Engineer: The target is a DUF1699 domain-containing protein from Archaea, and the sequence below may be one domain of it. The binder is a nanobody. Residues are counted straight along each chain, not by an antibody numbering scheme.
Target sequence: MKVFKAKRKEDMIAHIREGFTDAEVYITLRPCIDIVVELLENGPNLATIYCPPSLYKLTSDRVRHALEKVGISLEPMGGGAGRPRVYSENDVVEIRKLQKLGHSITRISKELGIPRRTIYYLLRDEDLGTRQP
Starting nanobody: QVQLVESGGGLVQAGGSLRLSCAASGRPVSEYTMAWFRQAPGKEREFVAAVLRSGRTQYADSVKGRFTISRDNAKNTVFLQMNSLKPEDTAVYYCAARSAYGSDGSLDLEFYWGQGTQVTVSS

In silico complex, binder last:
Amino acid sequence: MKVFKAKRKEDMIAHIREGFTDAEVYITLRPCIDIVVELLENGPNLATIYCPPSLYKLTSDRVRHALEKVGISLEPMGGGAGRPRVYSENDVVEIRKLQKLGHSITRISKELGIPRRTIYYLLRDEDLGTRQP
Amino acid sequence: QVQLVESGGGLVQAGGSLRLSCAASGRPVSEYTMAWFRQAPGKEREFVAAVLRSGRTQYADSVKGRFTISRDNAKNTVFLQMNSLKPEDTAVYYCAARSAYGSDGSLDLEFYWGQGTQVTVSS
């Protein structure tokens, strides 16, 4: 499964444009038409788009109809709350950077949009945290 | 609105070669991401190769270095050159066309399949 993680739509699209052959993708932004078009153009094997349940619920009927027309499934996947599987070494680096600036875990959670429980989990995983210089 | 017709399948000995063709009608193949999929008996359909609208190609790991996808816009045809064929390449091969845009340039997601062509690789 390919994971496209970004805070901004343009950053996610830039990564999608690198191309991928995965049948399943996970995206961390609301599936909007712009993202869907790029997934379709750059993912010839795409069959299923996963996203967080909250963003799944916010997905427009227009997007749902378009995906259904081309036989692509849109599915919710629990990855944003309490599950770190969609988080990476880059997230740990960002958390640690904000910690060095004196930000509390609560503030880091608000600024990065990462649940507090997930931040504690990510900081506890020495394999992820030991890769920093 | 687009019709896709595959041809060039057949029976071939292991280590042999085949060239599949996918002739398109209705719209230019250059307006689509063109792809080949295959389905062996009792298995799910799997991705083989694609040529994107940009001309960039993508391959499944199982066929890299053995298969080559190409597009001939003048003939409105996509090809799959299959070399060093193995018995596990035995399947029905399907051509597919996918686009986010209709023929008038409006946003309209499209996806078409061909009827398939049988490839059988004997040991």
Where on the target does the nanobody sit?

Analyst: On a patch built from helices and the loops beside them. Target Ile33, Val36, Val37, Leu40, Ala66 and Val70 offer a greasy helical surface. Next to it are the loop Gly43-Pro44-Asn45-Leu46 and a second loop, Gly19 to Thr21. Charge comes from target Arg17, Glu18, Glu41, Arg62 and Lys69. Both the structures and the binding outcomes we discuss come from a structure prediction model, not from experiments.

Engineer: How does the starting nanobody use that patch?

Analyst: Its CDR3 covers the helices: Leu107 lies against target Ile33, Leu109 against Leu40, Ala66 and Val70, and Asp108 forms a salt bridge with Lys69. CDR2 works the loops, with Ala50, Leu52 and Gln58 all touching Pro44. Arg53 pairs with target Glu41, and Arg56 hydrogen-bonds to the backbone of Arg17 and Glu18.

Engineer: I'm planning to introduce S99Y + L107D, both in CDR3. What happens to binding?

Analyst: Binding is predicted to decrease sharply, so the start remains the running best. Ser99 only grazes target Leu40 and Glu41, while Leu107 rests on Ile33. With both replacements, the model can't place the nanobody reliably. A charged aspartate is probably a poor substitute for leucine beside Ile33, but the pair can't be separated.

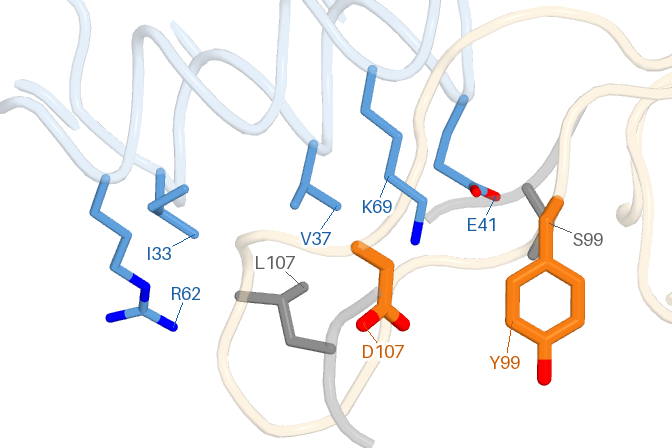
Close-up of S99Y + L107D laid onto the earlier design's pose, with the old side chains gray, the new ones orange and target residues, including Ile33, Glu41 and Lys69, blue. Each close-up shows one of several predicted models, with close polar atoms joined by dashes; the description keeps to bonds found in a majority of the models.

Engineer: Does the L109I variant, in CDR3, enhance binding of the nanobody to the target?

Analyst: No, binding is predicted to be unaltered, and the replacement isn't carried forward. Leu109 touches target Leu40, Ala66 and Val70, and Ile109 touches the same three. The two side chains are alike in size and greasiness, which likely explains the tie.

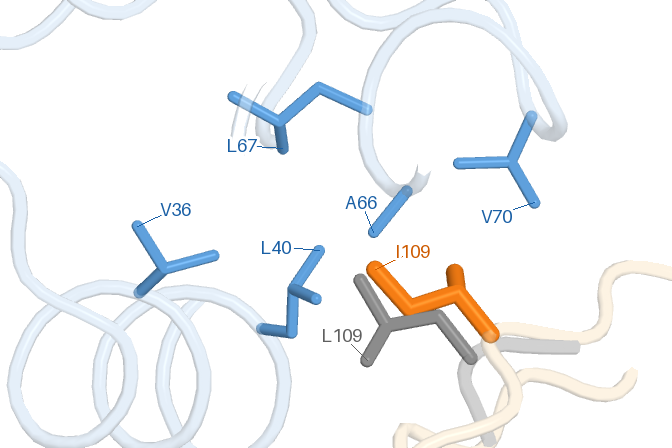
Close-up of L109I near target Leu40, Ala66 and Val70.

Engineer: Does Q58F, in CDR2, disrupt the nanobody's association with the target?

Analyst: No, association is predicted to be promoted, and this mutant becomes the running best. Gln58 sits against target Thr21 and Pro44; Phe58 sits against Gly19 and Thr21 instead. Arg56 gives up its hydrogen bond to the backbone of Arg17. The gain may come from swapping a polar side chain for a large, apolar ring at this loop.

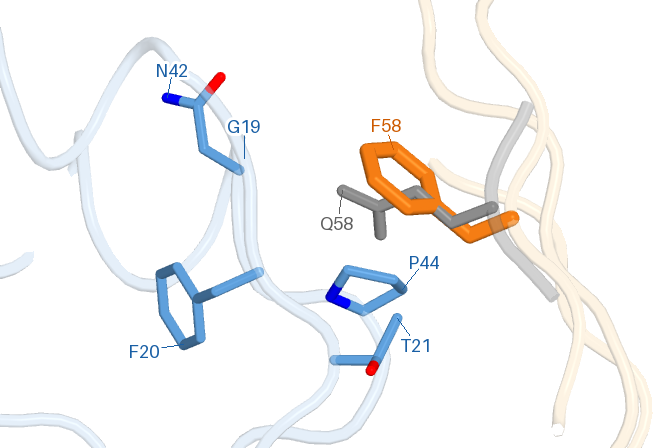
Close-up of Q58F near target Gly19, Thr21 and Pro44.

Engineer: Can you tell me whether A50M, also in CDR2, improves or worsens binding to the target?

Analyst: It is predicted to worsen it by a wide margin, so Ala50 stays. That small residue lies against target Pro44. Once it is methionine, the predicted complex is no longer dependable. The longer side chain may simply be too big for the space.

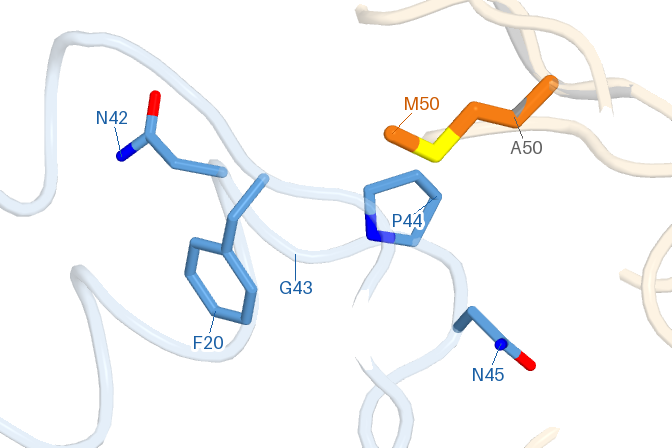
Close-up of A50M laid onto the earlier design's pose, near target Gly43, Pro44 and Asn45.

Engineer: I'm planning to introduce G102A in CDR3. What happens to binding?

Analyst: Binding is predicted to increase, and Ala102 joins Phe58 in the running best. Yet neither Gly102 nor Ala102 touches the target steadily. The changes are elsewhere: Thr33 trades its contact with Pro44 for a hydrogen bond to the backbone of Glu41, Leu52 moves from Pro44 to Asn42, Arg56 settles against Glu18, and Arg98 loses a hydrogen bond to the backbone of Gly43. That mix doesn't explain the gain. Alanine is less flexible than glycine, so a steadier loop is possible, but unproven.

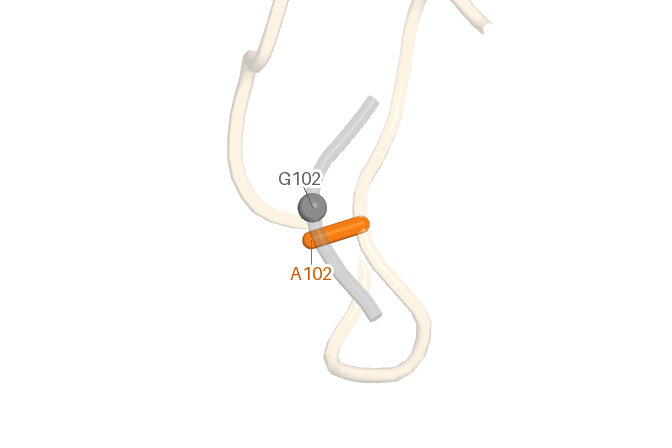
Close-up of G102A, with no target residue near enough to be drawn.

Engineer: Does the A35Y + R98Q variant, with one replacement in CDR1 and one in CDR3, enhance binding?

Analyst: No, it is predicted to reduce binding heavily, and the running best is unchanged. Ala35 barely reaches target Pro44. Arg98 lies along Leu40 and hydrogen-bonds to its backbone. The mutant gives no trustworthy placement. Tyrosine's bulk or the loss of arginine's length and charge could be responsible; the pair doesn't say which.

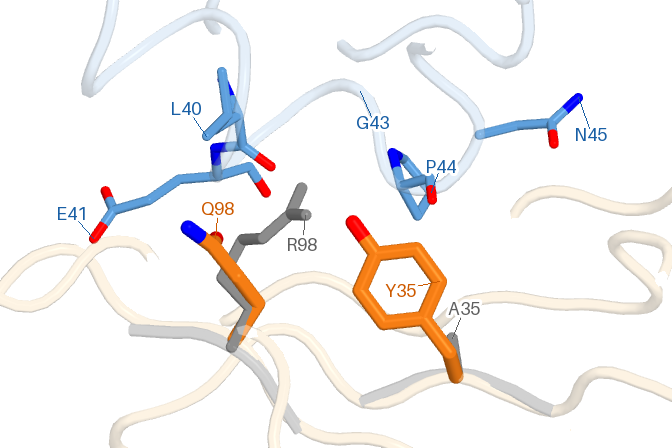
Close-up of A35Y + R98Q laid onto the earlier design's pose, near target Leu40, Glu41 and Pro44.

Engineer: Does L52F + A100P, in CDR2 and CDR3, disrupt the association?

Analyst: Yes, association is predicted to be badly disrupted, and neither replacement is kept. Leu52 rests on target Asn42. Ala100 touches Val37 and Glu41, and its backbone hydrogen-bonds to Glu41. No firm pose survives the double change. Proline's rigid backbone may upset that hydrogen bond, though Phe52 could share the blame.

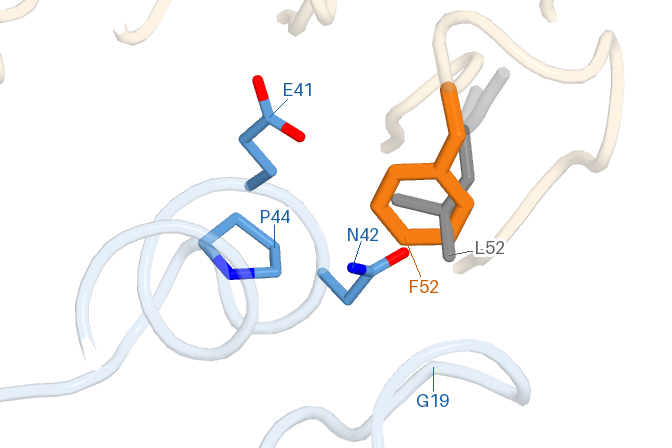
Close-up of L52F, near target Glu41, Asn42 and Pro44.

Engineer: Can you tell me whether F58Y improves or worsens binding?

Analyst: It is predicted to worsen it greatly, so Phe58 stays. On contacts alone this is surprising: Tyr58 still touches target Gly19 and Thr21, and adds a hydrogen bond to the backbone of Glu18. The only listed loss is Glu110's contact with Val70. The contacts don't account for so large a drop.

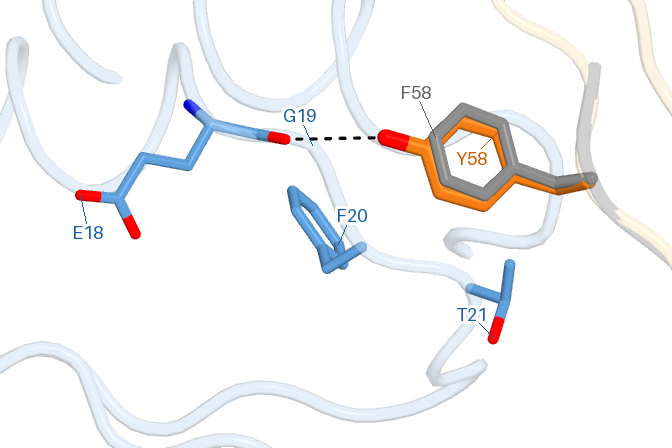
Close-up of F58Y with the old binder laid onto the new pose, near target Glu18, Gly19 and Thr21.

Engineer: I'm planning to introduce R56Y + F58N in CDR2. What happens to binding?

Analyst: A large decrease is predicted, and the running best stands. Arg56 lies against target Glu18 and hydrogen-bonds to its backbone, while Phe58 covers Gly19 and Thr21. With both replaced, the model loses its grip on the pose. The mutant removes a positive charge near Glu18 and an apolar ring together, so either loss might matter.

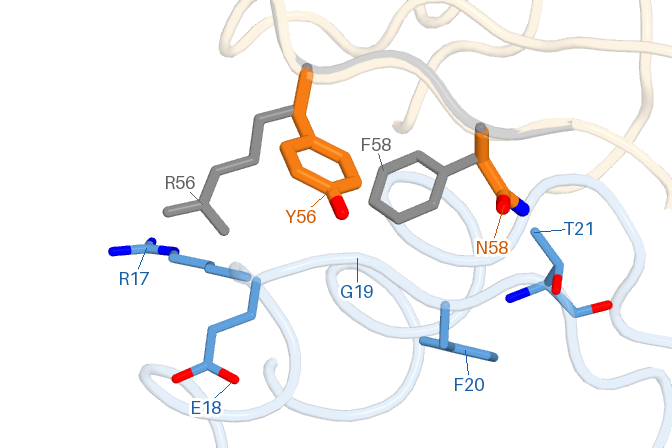
Close-up of R56Y + F58N laid onto the earlier design's pose, near target Arg17, Glu18, Gly19 and Thr21.

Engineer: Does the R98I + L109K variant, all in CDR3, enhance binding?

Analyst: No, binding is predicted to drop steeply, and both original residues remain. Arg98 hydrogen-bonds to the backbone of target Leu40 and lies against that residue; Leu109 sits among Val37, Leu40 and Val70. The mutant has no reliable placement. A lysine charge probably suits that greasy surface badly, but Ile98 may contribute too.

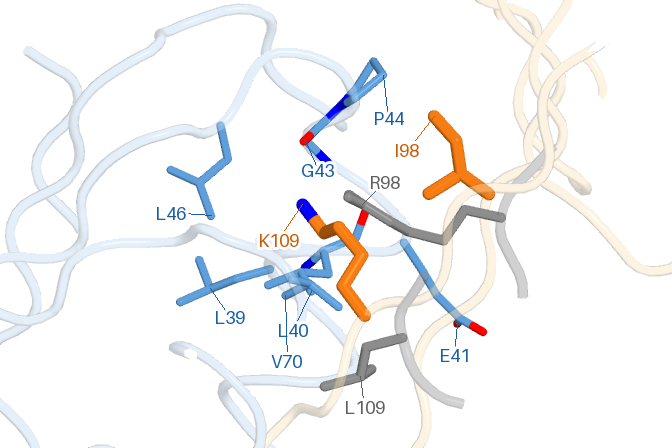
Close-up of R98I + L109K laid onto the earlier design's pose, near target Leu40, Pro44 and Val70.

Engineer: Does F58E disrupt the association?

Analyst: Yes, severe disruption is predicted, and Phe58 is retained. Glu58 keeps target Thr21 but loses Gly19. Arg56 swaps its hydrogen bond to the backbone of Glu18 for ones to the backbone of Arg17 and to Asn42, and Thr33 gains Pro44. Ala100 loses both its contact and its backbone hydrogen bond with Glu41. A charged side chain is likely a poor replacement for the apolar ring here.

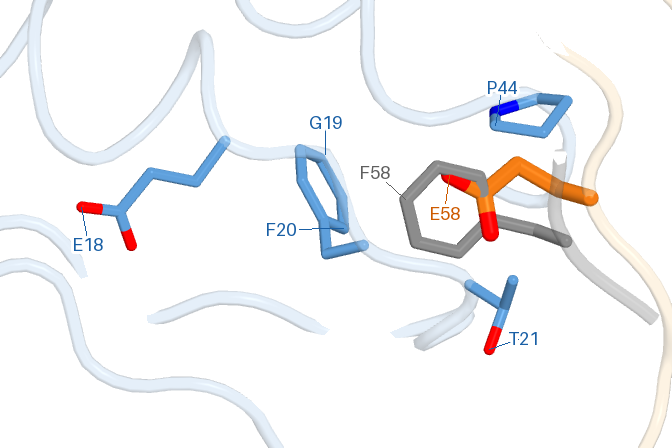
Close-up of F58E near target Glu18, Gly19, Thr21 and Pro44.

Engineer: Can you tell me whether A100M, in CDR3, improves or worsens binding?

Analyst: Much worse, by the prediction, so Ala100 stays. Met100 touches target Val37 and Leu40, but the contact and backbone hydrogen bond with Glu41 are gone. Thr33 also loses its hydrogen bond to the Glu41 backbone, and Leu109 leaves Val37. Leu52 moves from Asn42 to Pro44, and Arg56 gains the Arg17 backbone. Methionine's extra bulk may be what displaces the loop.

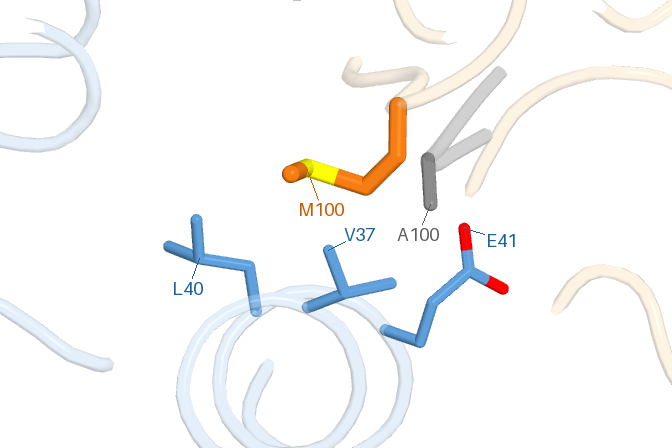
Close-up of A100M near target Val37, Leu40 and Glu41.

Engineer: I'm planning to introduce L109F + F111L, both in CDR3. What happens to binding?

Analyst: Binding is predicted to increase, and both replacements enter the running best. Leu109 touches target Val37, Leu40 and Val70; Phe109 adds Ile33 and Ala66. Residue 111 moves from Pro44 to Val70. Thr33, Leu52 and Phe58 now touch Pro44, while Thr33's hydrogen bond to Glu41, Leu52's contact with Asn42 and Arg56's contact with Glu18 disappear. The larger ring plausibly covers more of the greasy surface, but the pair shares the credit.

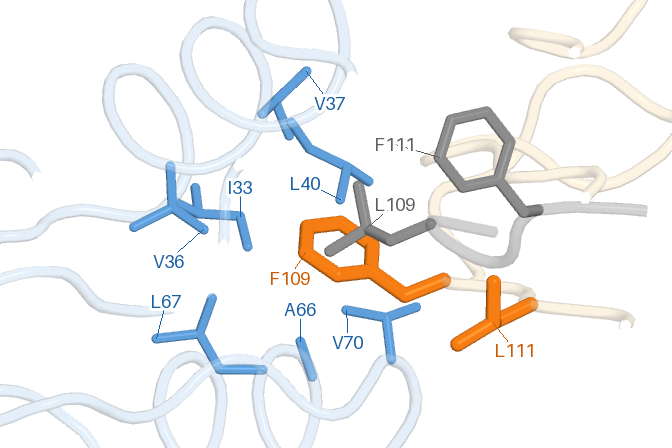
Close-up of L109F + F111L near target Ile33, Val37, Leu40, Ala66 and Val70.

Engineer: Does the R98W + E110W variant, again in CDR3, enhance binding?

Analyst: No, it is predicted to reduce binding strongly, and the running best holds. Arg98 lies against target Leu40 and Val70 and hydrogen-bonds to the backbone of Gly43 and Leu46. Trp98 has Pro44 and a hydrogen bond to the Leu40 backbone instead. Glu110's faint touch on Val70 vanishes, the whole pose shifts, Thr33 leaves Pro44 and Tyr101 leaves Glu41. Losing arginine's charged, hydrogen-bonding group may hurt, but Trp110 clouds the reading.

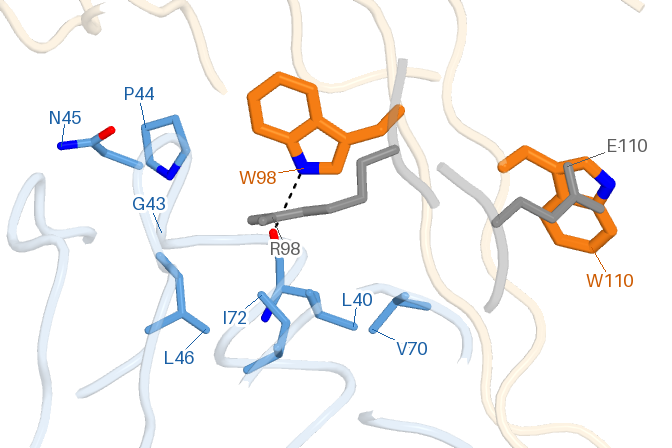
Close-up of R98W + E110W near target Leu40, Gly43, Pro44, Leu46 and Val70.

Engineer: Does Y101N, in CDR3, disrupt the association?

Analyst: No, association is predicted to be unaffected, and Tyr101 is kept. Tyr101 touches target Val37 and Glu41; Asn101 touches nothing steadily. Ala100 shifts from Val37 to Leu40 and Phe109 leaves Ile33, but Leu107 picks up Ile33 and the backbone of Gly105 hydrogen-bonds to Arg62. These gains may offset the losses.

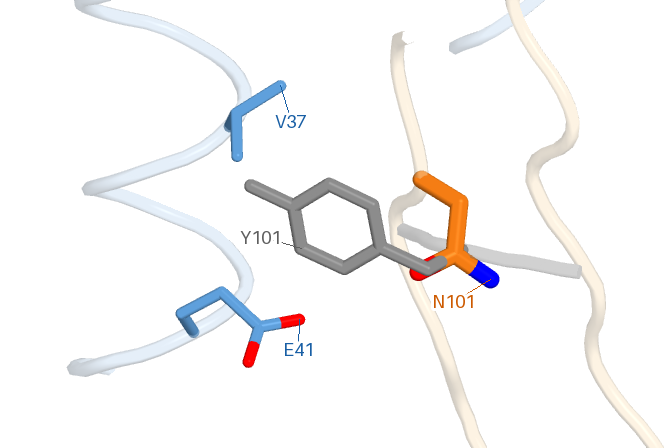
Close-up of Y101N near target Val37 and Glu41.

Engineer: Can you tell me whether F109T improves or worsens binding?

Analyst: Neither; it is predicted to be neutral, and Phe109 remains. The ring's contacts with target Ile33, Val37 and Leu40 go. Thr109 keeps Ala66 and Val70, hydrogen-bonds to the backbone of Ala66, and makes a backbone hydrogen bond to Lys69. Leu107 takes up Ile33, while Arg98 loses the Leu46 backbone and Tyr101 loses Glu41. New hydrogen bonds may compensate for the smaller greasy surface.

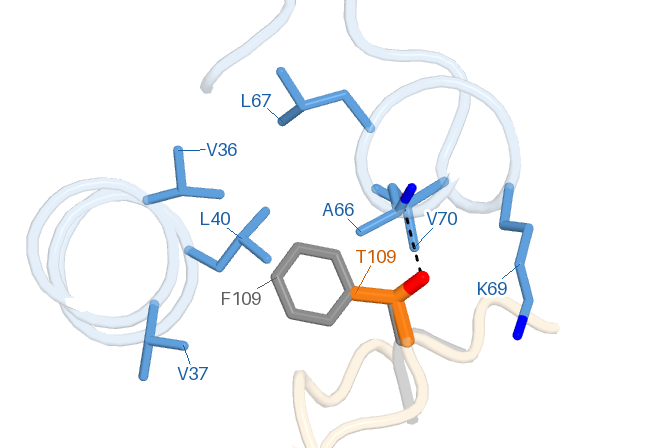
Close-up of F109T near target Val37, Leu40, Ala66, Lys69 and Val70.

Engineer: I'm planning to introduce Y101I. What happens to binding?

Analyst: Binding is predicted to stay put, so this replacement isn't carried forward either. Ile101 touches target Val37 and Glu41, just as Tyr101 does, and Ala100 adds Leu40. With Asn101 also neutral, the aromatic ring seems dispensable here.

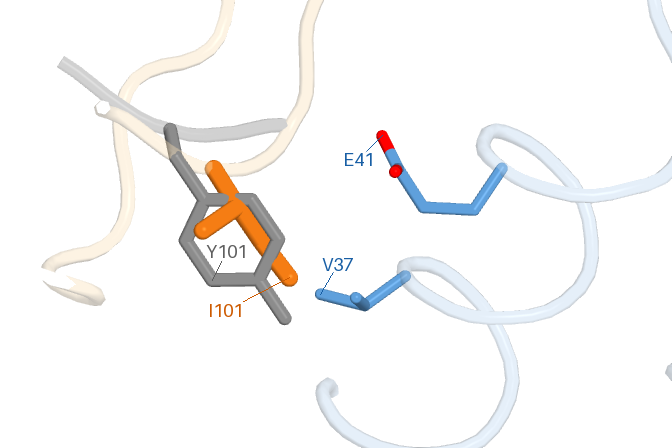
Close-up of Y101I near target Val37 and Glu41.

Engineer: Which design is the overall best, then?

Analyst: The one carrying Q58F, G102A, L109F and F111L, predicted to bind far better than the start.
Final nanobody: QVQLVESGGGLVQAGGSLRLSCAASGRPVSEYTMAWFRQAPGKEREFVAAVLRSGRTFYADSVKGRFTISRDNAKNTVFLQMNSLKPEDTAVYYCAARSAYASDGSLDFELYWGQGTQVTVSS

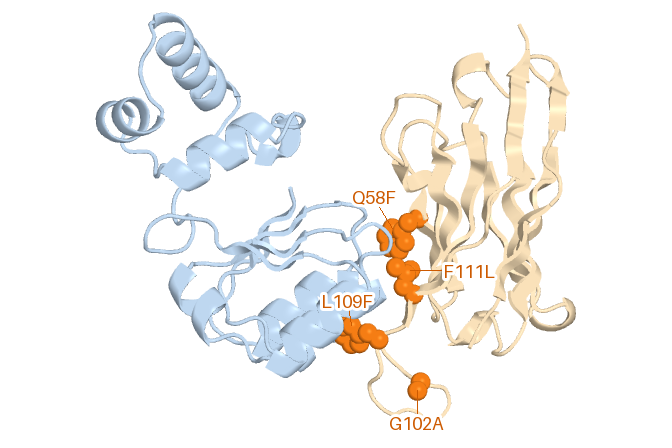
The whole final complex, with the target pale blue, the binder pale orange and the side chains that differ from the start as orange spheres.

Engineer: What does this target want from a binder?

Analyst: The predictions favor an apolar ring at binder position 58, against target Gly19, Thr21 and Pro44. Phenylalanine is predicted to beat glutamine, tyrosine and glutamate there, so even an added hydroxyl is a risk. They favor small alanines at 50, by Pro44, and at 100, by Val37 and Glu41; methionine fails at both. Ala102 also helps, for reasons the contacts don't show.

Position 109 faces the greasy helices and is more forgiving: leucine and isoleucine tie, and so do phenylalanine and threonine in the later design. Lysine is best avoided, though it was tried only alongside R98I. Leu111 is favored only as Phe109's partner. Position 101 tolerates change.

Keep Arg98, which reaches the backbone of the Gly43 to Leu46 loop, and Arg56, which reaches that of Glu18. Every mutant replacing either is predicted to do much worse, but always with a second replacement, so that advice is tentative. Arg53, paired with target Glu41, was never varied; keeping it is the cautious choice.